# Fitting a minibinder to an arginine-rich enzyme surface

A surface crowded with arginines poses a problem of balance: a binder must accommodate positive charge while covering the aromatic rings that lie among it. Here that surface belongs to diphosphoinositol-polyphosphate diphosphatase from a Pirellulales bacterium, and a 69-residue minibinder meets it mainly through helices 1 and 3. All structures and outcomes below are computed, not measured.

Target sequence: MRIALSLATMGCLLCASAARAEMAIAQVSPGIYRGPAPECADDYRQLSRLGIKTVLDLRSFRRRQRERECACLKSHGITFLNVPVSFRPQRDGSAERALRILRDAERGPIYIHCEYGRDRSGLIIGLFRVRCEGWSLRAAYCEMRRFGFNSRLRGLERYFWECARRGAGRAPLSGRG

Starting binder: MTEEEFYEKLDELLSRSDNLSPEEFKEKLDEIIEGFKSDGDYSPEEIETVEDPAEEAWLEFEYYKYYKQ

Predicted complex (target, then binder):
């Protein structure tokens, strides 16, 4: 098949690609949204338009960016919480602290992000799906992968498979735990 | 140097890491670690408190390189 793309058609395709200036925000569940770190005025306006009440940032670094984000969110009346999640979350309980915030409906609507919104966010959302919404491990992991979770991040990967089923309280049998 | 100052040095290094090769980043990371260890008044517990943050910084650098190529 000869590619018969006209100059106008090719220009349209390029314009369509360039027209995606907004953050790729996805809704996880009622009152929970995910995506990348907001970086510009348009991003903060997008969060404000969604009625976001709390931003949950999972980054351990990026101090200047986090401080700027906090100030910008405050100007929109949005609460900024930084709960750093380690790439080795077994060592410090960091994933559990982040999940506790994410599941707190009183803080919603919540926007959860890390640097790119894929891996640390993917882990915490995967835990939420299993523990709070009753998803199977497989279904939650498939969603993580669909949103770009990198299985080479061994600490995050292992934490999901080893710890996602941890049930309510001290019950060692979270579903069959 | 304090643990908070150590974290600040790691964050500063990461903020400039886009133009660093893995070898350059590791060299600078090692310099920060050695500067902490060579302050003279450290205990095994103090040394342990910076090993985890240093590993996190390395993992964050690798993470940036993977997604920024």
């Amino acid at each position: 098949m000869r590619i018969a793309l006209s100059l106008a058609t090719m220009g349209c395709l390029l314009c369509a690609s360039a027209a995606r200036a907004e953050m790729a925000i996805a809704q996880v569940s009622p009152g929970i949204y995910r995506g990348p770190a907001p970086e510009c005025a348009d991003d903060y306006r997008q969060l404000s338009r969604l009625g976001i009440k709390t931003v949950l940032d999972l980054r351990s670094f990026r101090r200047r960016q986090r401080e700027r984000e906090c100030a910008c969110l405050k100007s929109h009346g949005i609460t900024f919480l930084n709960v750093p999640v380690s790439f080795r979350p077994q060592r410090d309980g960091s994933a559990e602290r982040a999940l506790r915030i994410l599941r707190d409906a009183e803080r919603g609507p919540i926007y959860i992000h890390c640097e790119y919104g894929r891996d640390r966010s993917g882990l915490i959302i995967g835990l939420f799906r299993v523990r709070c919404e009753g998803w199977s491990l497989r279904a939650a992991y498939c969603e993580m992968r669909r949103f770009g979770f990198n299985s080479r991040l061994r600490g995050l990967e292992r934490y999901f498979w080893e710890c996602a089923r941890r049930g309510a309280g001290r019950a060692p049998l979270s579903g069959r735990g | 140097m304090t643990e908070e100052e150590f974290y600040e040095k790691l964050d500063e290094l990461l903020s400039r890491s886009d133009n660093l090769s893995p070898e350059e980043f590791k060299e600078k990371l090692d310099e920060i670690i050695e500067g902490f260890k060579s302050d003279g008044d450290y205990s095994p517990e103090e040394i342990e408190t910076v090993e985890d943050p240093a590993e996190e910084a390395w993992l964050e650098f690798e993470y940036y390189k993977y997604y920024k190529q």

Each mutant is built on the current lead, the best design so far. Changes always refer to the binder.

## 1. Y63K and Y66W

The changes Y63K and Y66W leave the binder far below the current lead in predicted binding. On helix 3, Y63 lies against target F87, Y116 and L153 and hydrogen-bonds to D119, while Y66 touches target N150. Neither replacement keeps a stable contact, and the binder shifts, losing its salt bridges to target R91 from E55. Lysine may be unwelcome among so many arginines, though the tryptophan could share the blame.

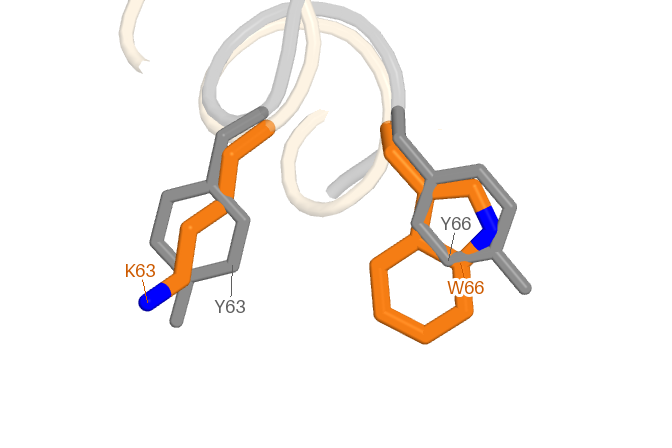
Y63K and Y66W, with the old binder laid onto the new pose and no target residue near enough to draw; close-ups show old side chains gray, new ones orange and target residues blue. In every panel, a dashed line is a polar contact in that particular model; the text follows the consensus of the predictions, so the two can differ.

## 2. D52N and A57V

If D52N and A57V are made, the binder is predicted to bind far worse. In helix 3 of the lead, D52 forms a salt bridge with target R91 and A57 touches target F61. The mutant cannot be placed reliably. Asparagine removes a charge and valine may crowd the ring, but the two effects cannot be separated.

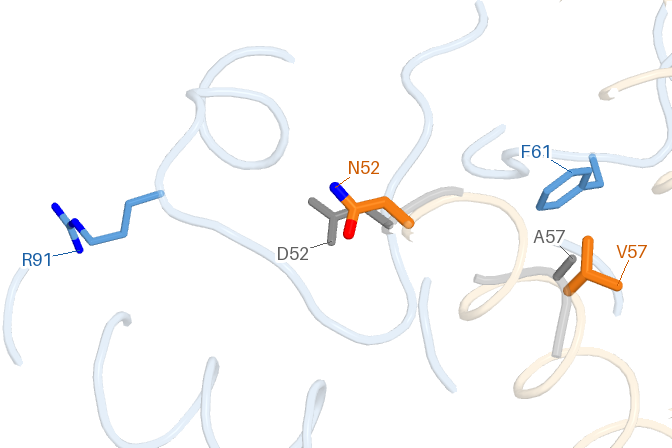
D52N and A57V with target F61 and R91.

## 3. E56L and Y67L

With E56L and Y67L, computed affinity is far lower than the lead's. E56 hydrogen-bonds to target S86 and the F87 backbone and pairs with R91; Y67 hydrogen-bonds to target D119. No dependable pose emerges, plausibly because leucine side chains can make none of these bonds.

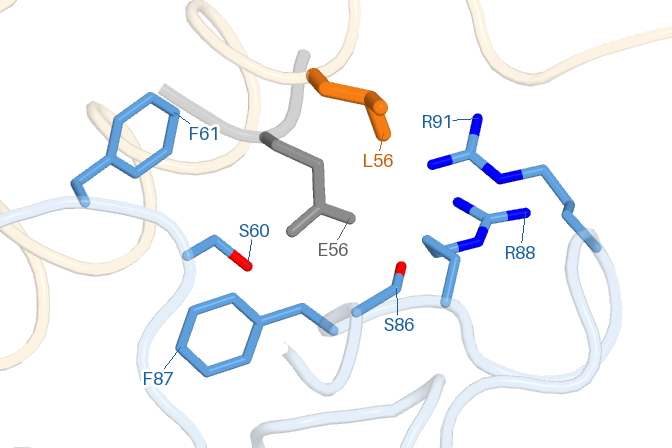
E56L laid onto the earlier pose, near target S86, F87 and R91.

## 4. E56K and Y64H

Of the current lead and the E56K, Y64H mutant, the lead is by far the better predicted binder. The mutant's placement is uncertain. Lysine would replace a hydrogen-bond acceptor with a positive charge beside target R91, and histidine may not reproduce Y64's bond to target R62.

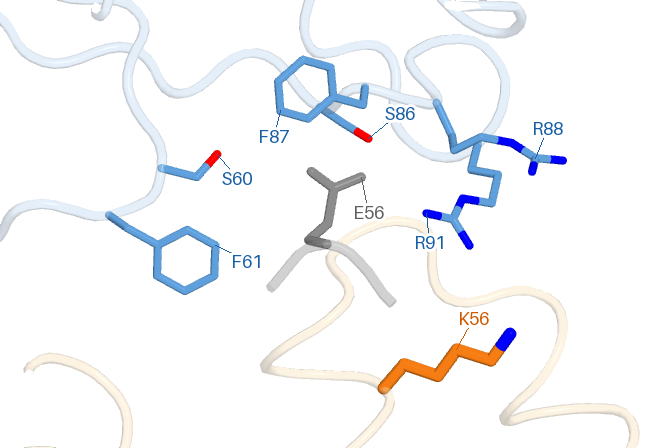
E56K laid onto the earlier pose, near target S86, F87 and R91.

## 5. L59I and Y66K

The pair L59I and Y66K is predicted to underperform the lead badly. L59 rests against target F87 and R88, and Y66 against target N150. Isoleucine branches closer to the backbone and lysine adds positive charge, either of which might disturb helix 3's fit. With no credible pose, the cause stays open.

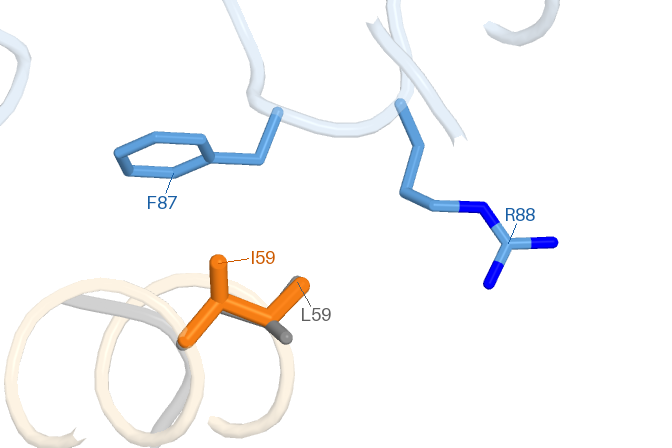
L59I laid onto the earlier pose, with target F87 and R88.

## 6. E8N and A57N

Making E8N and A57N is expected to weaken binding greatly. Helix 1 gives up the charge that pairs E8 with target R63, while a larger, polar group replaces the alanine against target F61. The mutant finds no clear position. Both replacements of A57 add bulk, hinting at limited room, though neither comes alone.

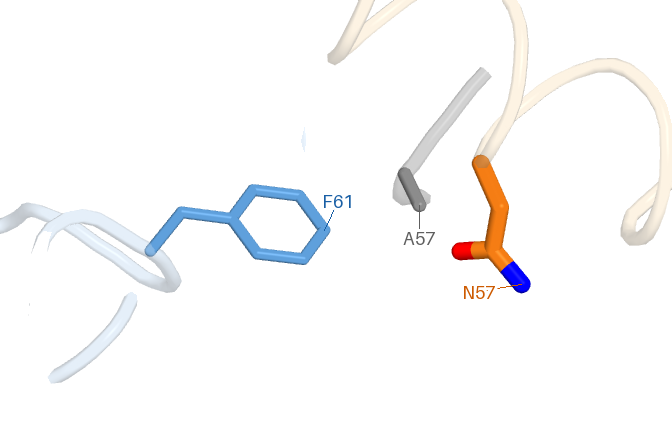
A57N beside target F61.

## 7. D11I and E60Y

Modelled affinity for the D11I, E60Y mutant is far lower. D11, on helix 1, hydrogen-bonds to the backbone of target R62 and R63, and E60, on helix 3, forms a salt bridge with target R120. The complex is not predicted reliably, perhaps because both carboxylates are gone.

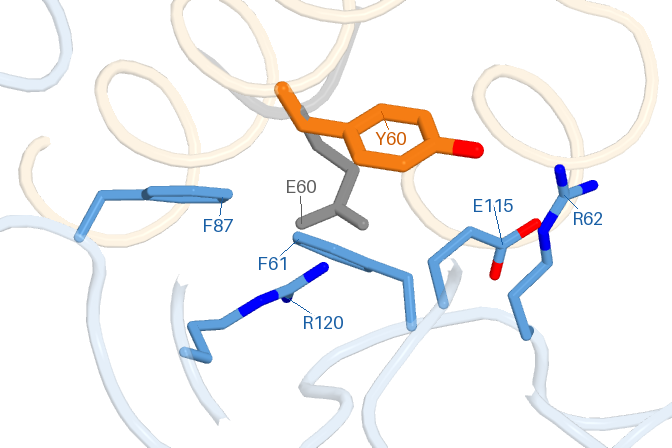
E60Y laid onto the earlier pose, near target F61, R62 and R120.

## 8. E8N and Y63E

Between the lead and the E8N, Y63E mutant, the better predicted binder is the mutant. N8 holds target R63 through a hydrogen bond in place of a salt bridge. E63 keeps the tyrosine's contacts with target F87, Y116 and L153, and trades the D119 hydrogen bond for a salt bridge with R120, which may outweigh sitting near the acidic D119.

Elsewhere, E60 gains a salt bridge with target R62 and Y67 bonds to the target G148 backbone, while E56 loses its pairing with target R91. E8N also appears in mutant 6, so its partner change evidently matters. Both changes carry forward.

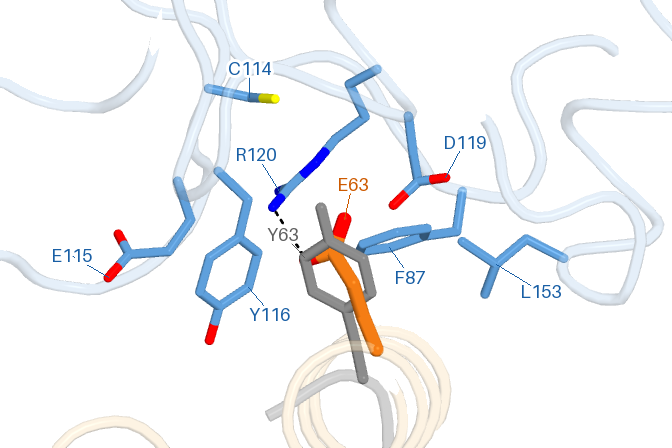
Y63E among target F87, Y116, D119, R120 and L153.

## 9. E60W and Y64K

The changes E60W and Y64K fall far short of the new lead in predicted binding. W60 spreads across target R59, F61, R62, F87 and E115 but sacrifices the salt bridges to R62 and R120. Where Y64 only grazes target Y116, K64 leans on it and brings positive charge near R62. Broader contact apparently cannot repay the poorer charge match.

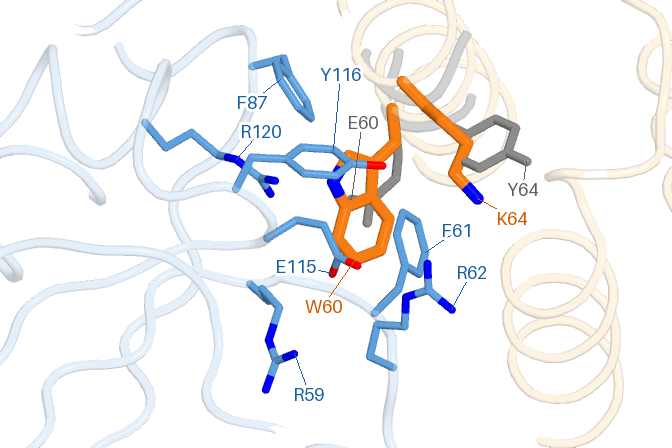
E60W and Y64K near target F61, R62, Y116 and R120.

## 10. N8Q and Y67I

If N8Q and Y67I are introduced, predicted binding is much worse, and the pose is unresolved. Glutamine lengthens the side chain that bonds to target R63. Isoleucine lacks the ring that covers target Y116 and R118 and the hydroxyl that can reach D119 and G148. As in mutant 3, losing this tyrosine is a likely cost.

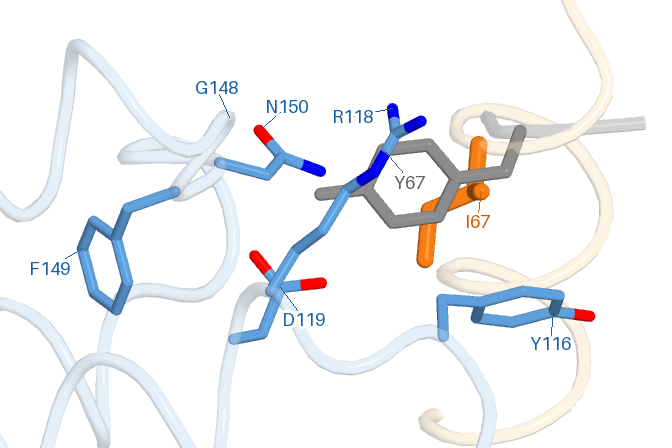
Y67I laid onto the earlier pose, near target Y116, R118, D119 and G148.

## 11. L10R and E63S

The L10R, E63S mutant's expected affinity is far lower, with no trustworthy placement. Arginine puts a charge where helix 1's L10 meets target F61. Serine is uncharged and probably too short to replace E63 against target F87, Y116 and R120.

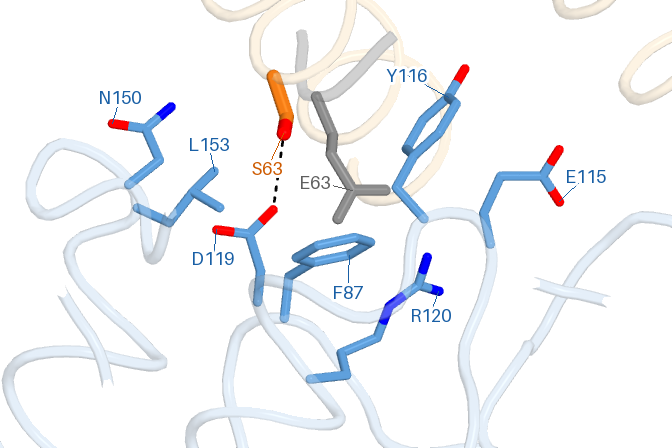
E63S near target F87, Y116 and R120.

## 12. D11E and K68H

Comparing the lead with the D11E, K68H mutant, the prediction favors the mutant. E11 preserves the bonds to the backbone of target R62 and R63 and still touches F61, though it no longer packs against R62. In the loop after helix 3, K68 has no lasting contact, whereas H68 settles against target Y116. Exchanging a positive charge for a mostly neutral ring may suit this surface. Both changes are kept.

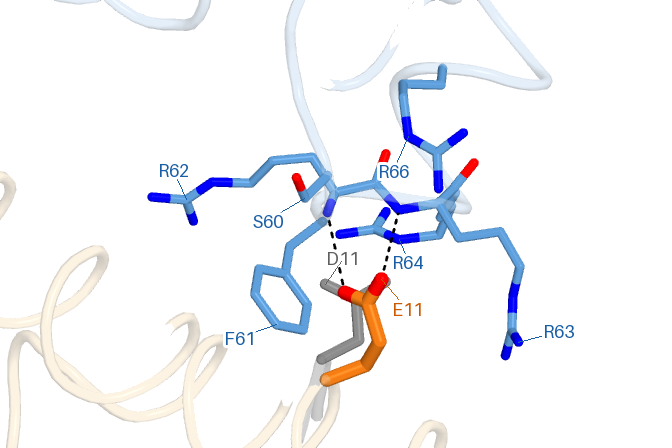
D11E beside target F61, R62 and R63.

## 13. L14E and H68K

Together, L14E and H68K rank far below the lead in predicted binding. E14, on helix 1, still touches target F61, but a carboxylate is probably a poorer neighbor for that ring than leucine. The restored K68 only brushes target Y116. These modest contact differences do not fully explain so large a drop.

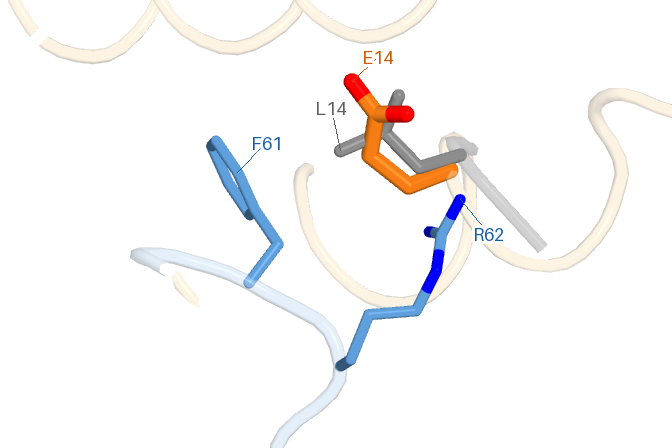
L14E with target F61 and R62.

## 14. E56V and E60M

With E56V and E60M made, the binder should bind far worse according to the prediction, which yields no firm pose. Valine cannot accept E56's hydrogen bonds from target S86 and F87, and methionine cannot form E60's salt bridges with target R62 and R120. Every mutant replacing either glutamate fares poorly, suggesting that their carboxylates matter.

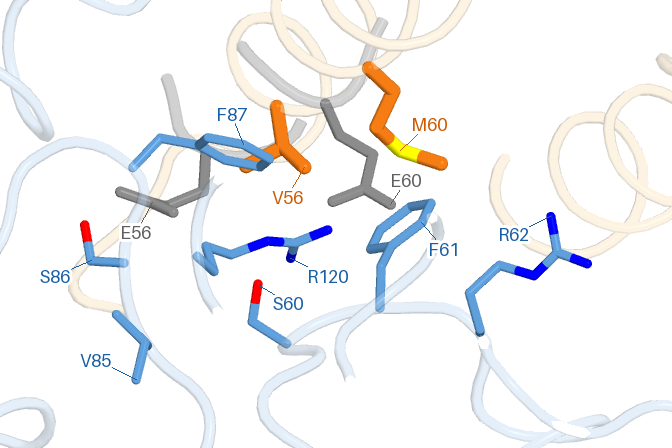
E56V and E60M near target R62, S86, F87 and R120.

## 15. D52M and P53L

Predicted affinity is higher with D52M and P53L. M52 rests against target R91 without the salt bridge that D52 makes, so that charge appears dispensable. L53, like the proline, scarcely reaches target F61. On helix 1, Y7 newly contacts target R63 and hydrogen-bonds to R66. Removing proline may let helix 3 sit differently, but the local contacts do not explain the gain. Both changes are retained.

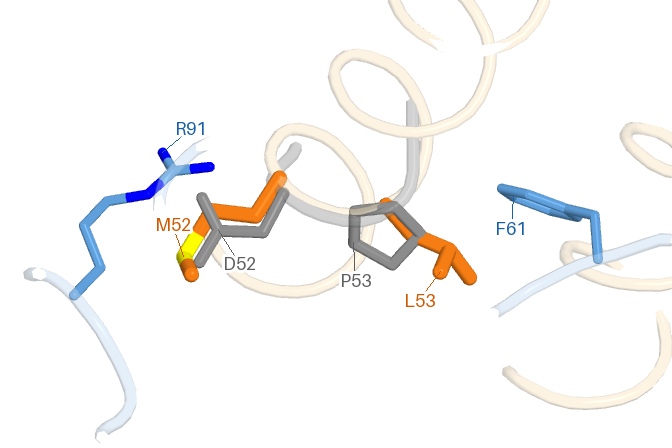
D52M and P53L with target F61 and R91.

## What the target wants

Mutant 15 is the best design overall. It carries E8N, D11E, D52M, P53L, Y63E and K68H, and is predicted to bind far better than the start, with a confidently modelled interface.

Final binder: MTEEEFYNKLEELLSRSDNLSPEEFKEKLDEIIEGFKSDGDYSPEEIETVEMLAEEAWLEFEEYKYYHQ

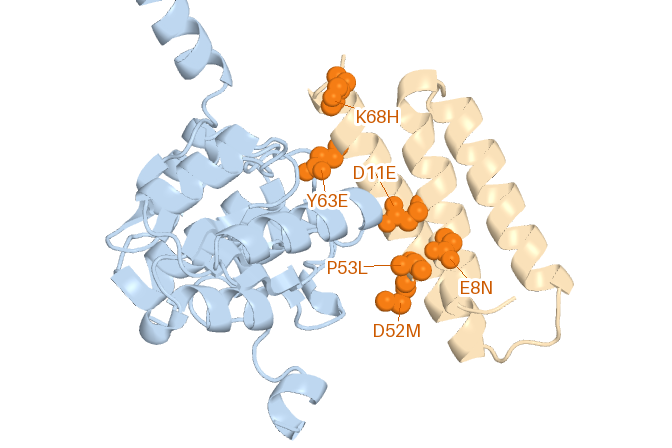
The final complex, with the target pale blue, the binder pale orange and side chains that differ from the start as orange spheres.

Because changes come in pairs, individual preferences are inferred. The predictions favor binder carboxylates with specific partners: position 11 at the backbone of target R62 and R63, E56 at target S86 and F87, E60 between target R62 and R120, and E63 at target R120. Neutral N8 and M52 can serve beside target R63 and R91.

They also favor nonpolar cover for the target's rings, with binder L10, L14 and a small A57 around F61, and L59 on F87. Binder Y67 supplies both a ring and a hydroxyl near target Y116, D119 and G148, with H68 alongside Y116.

The changes to avoid are new lysines or arginines at the interface, charges in place of the leucines on target F61, added bulk at binder position 57, and hydrophobic replacements for binder residues 11, 56, 60 and 67.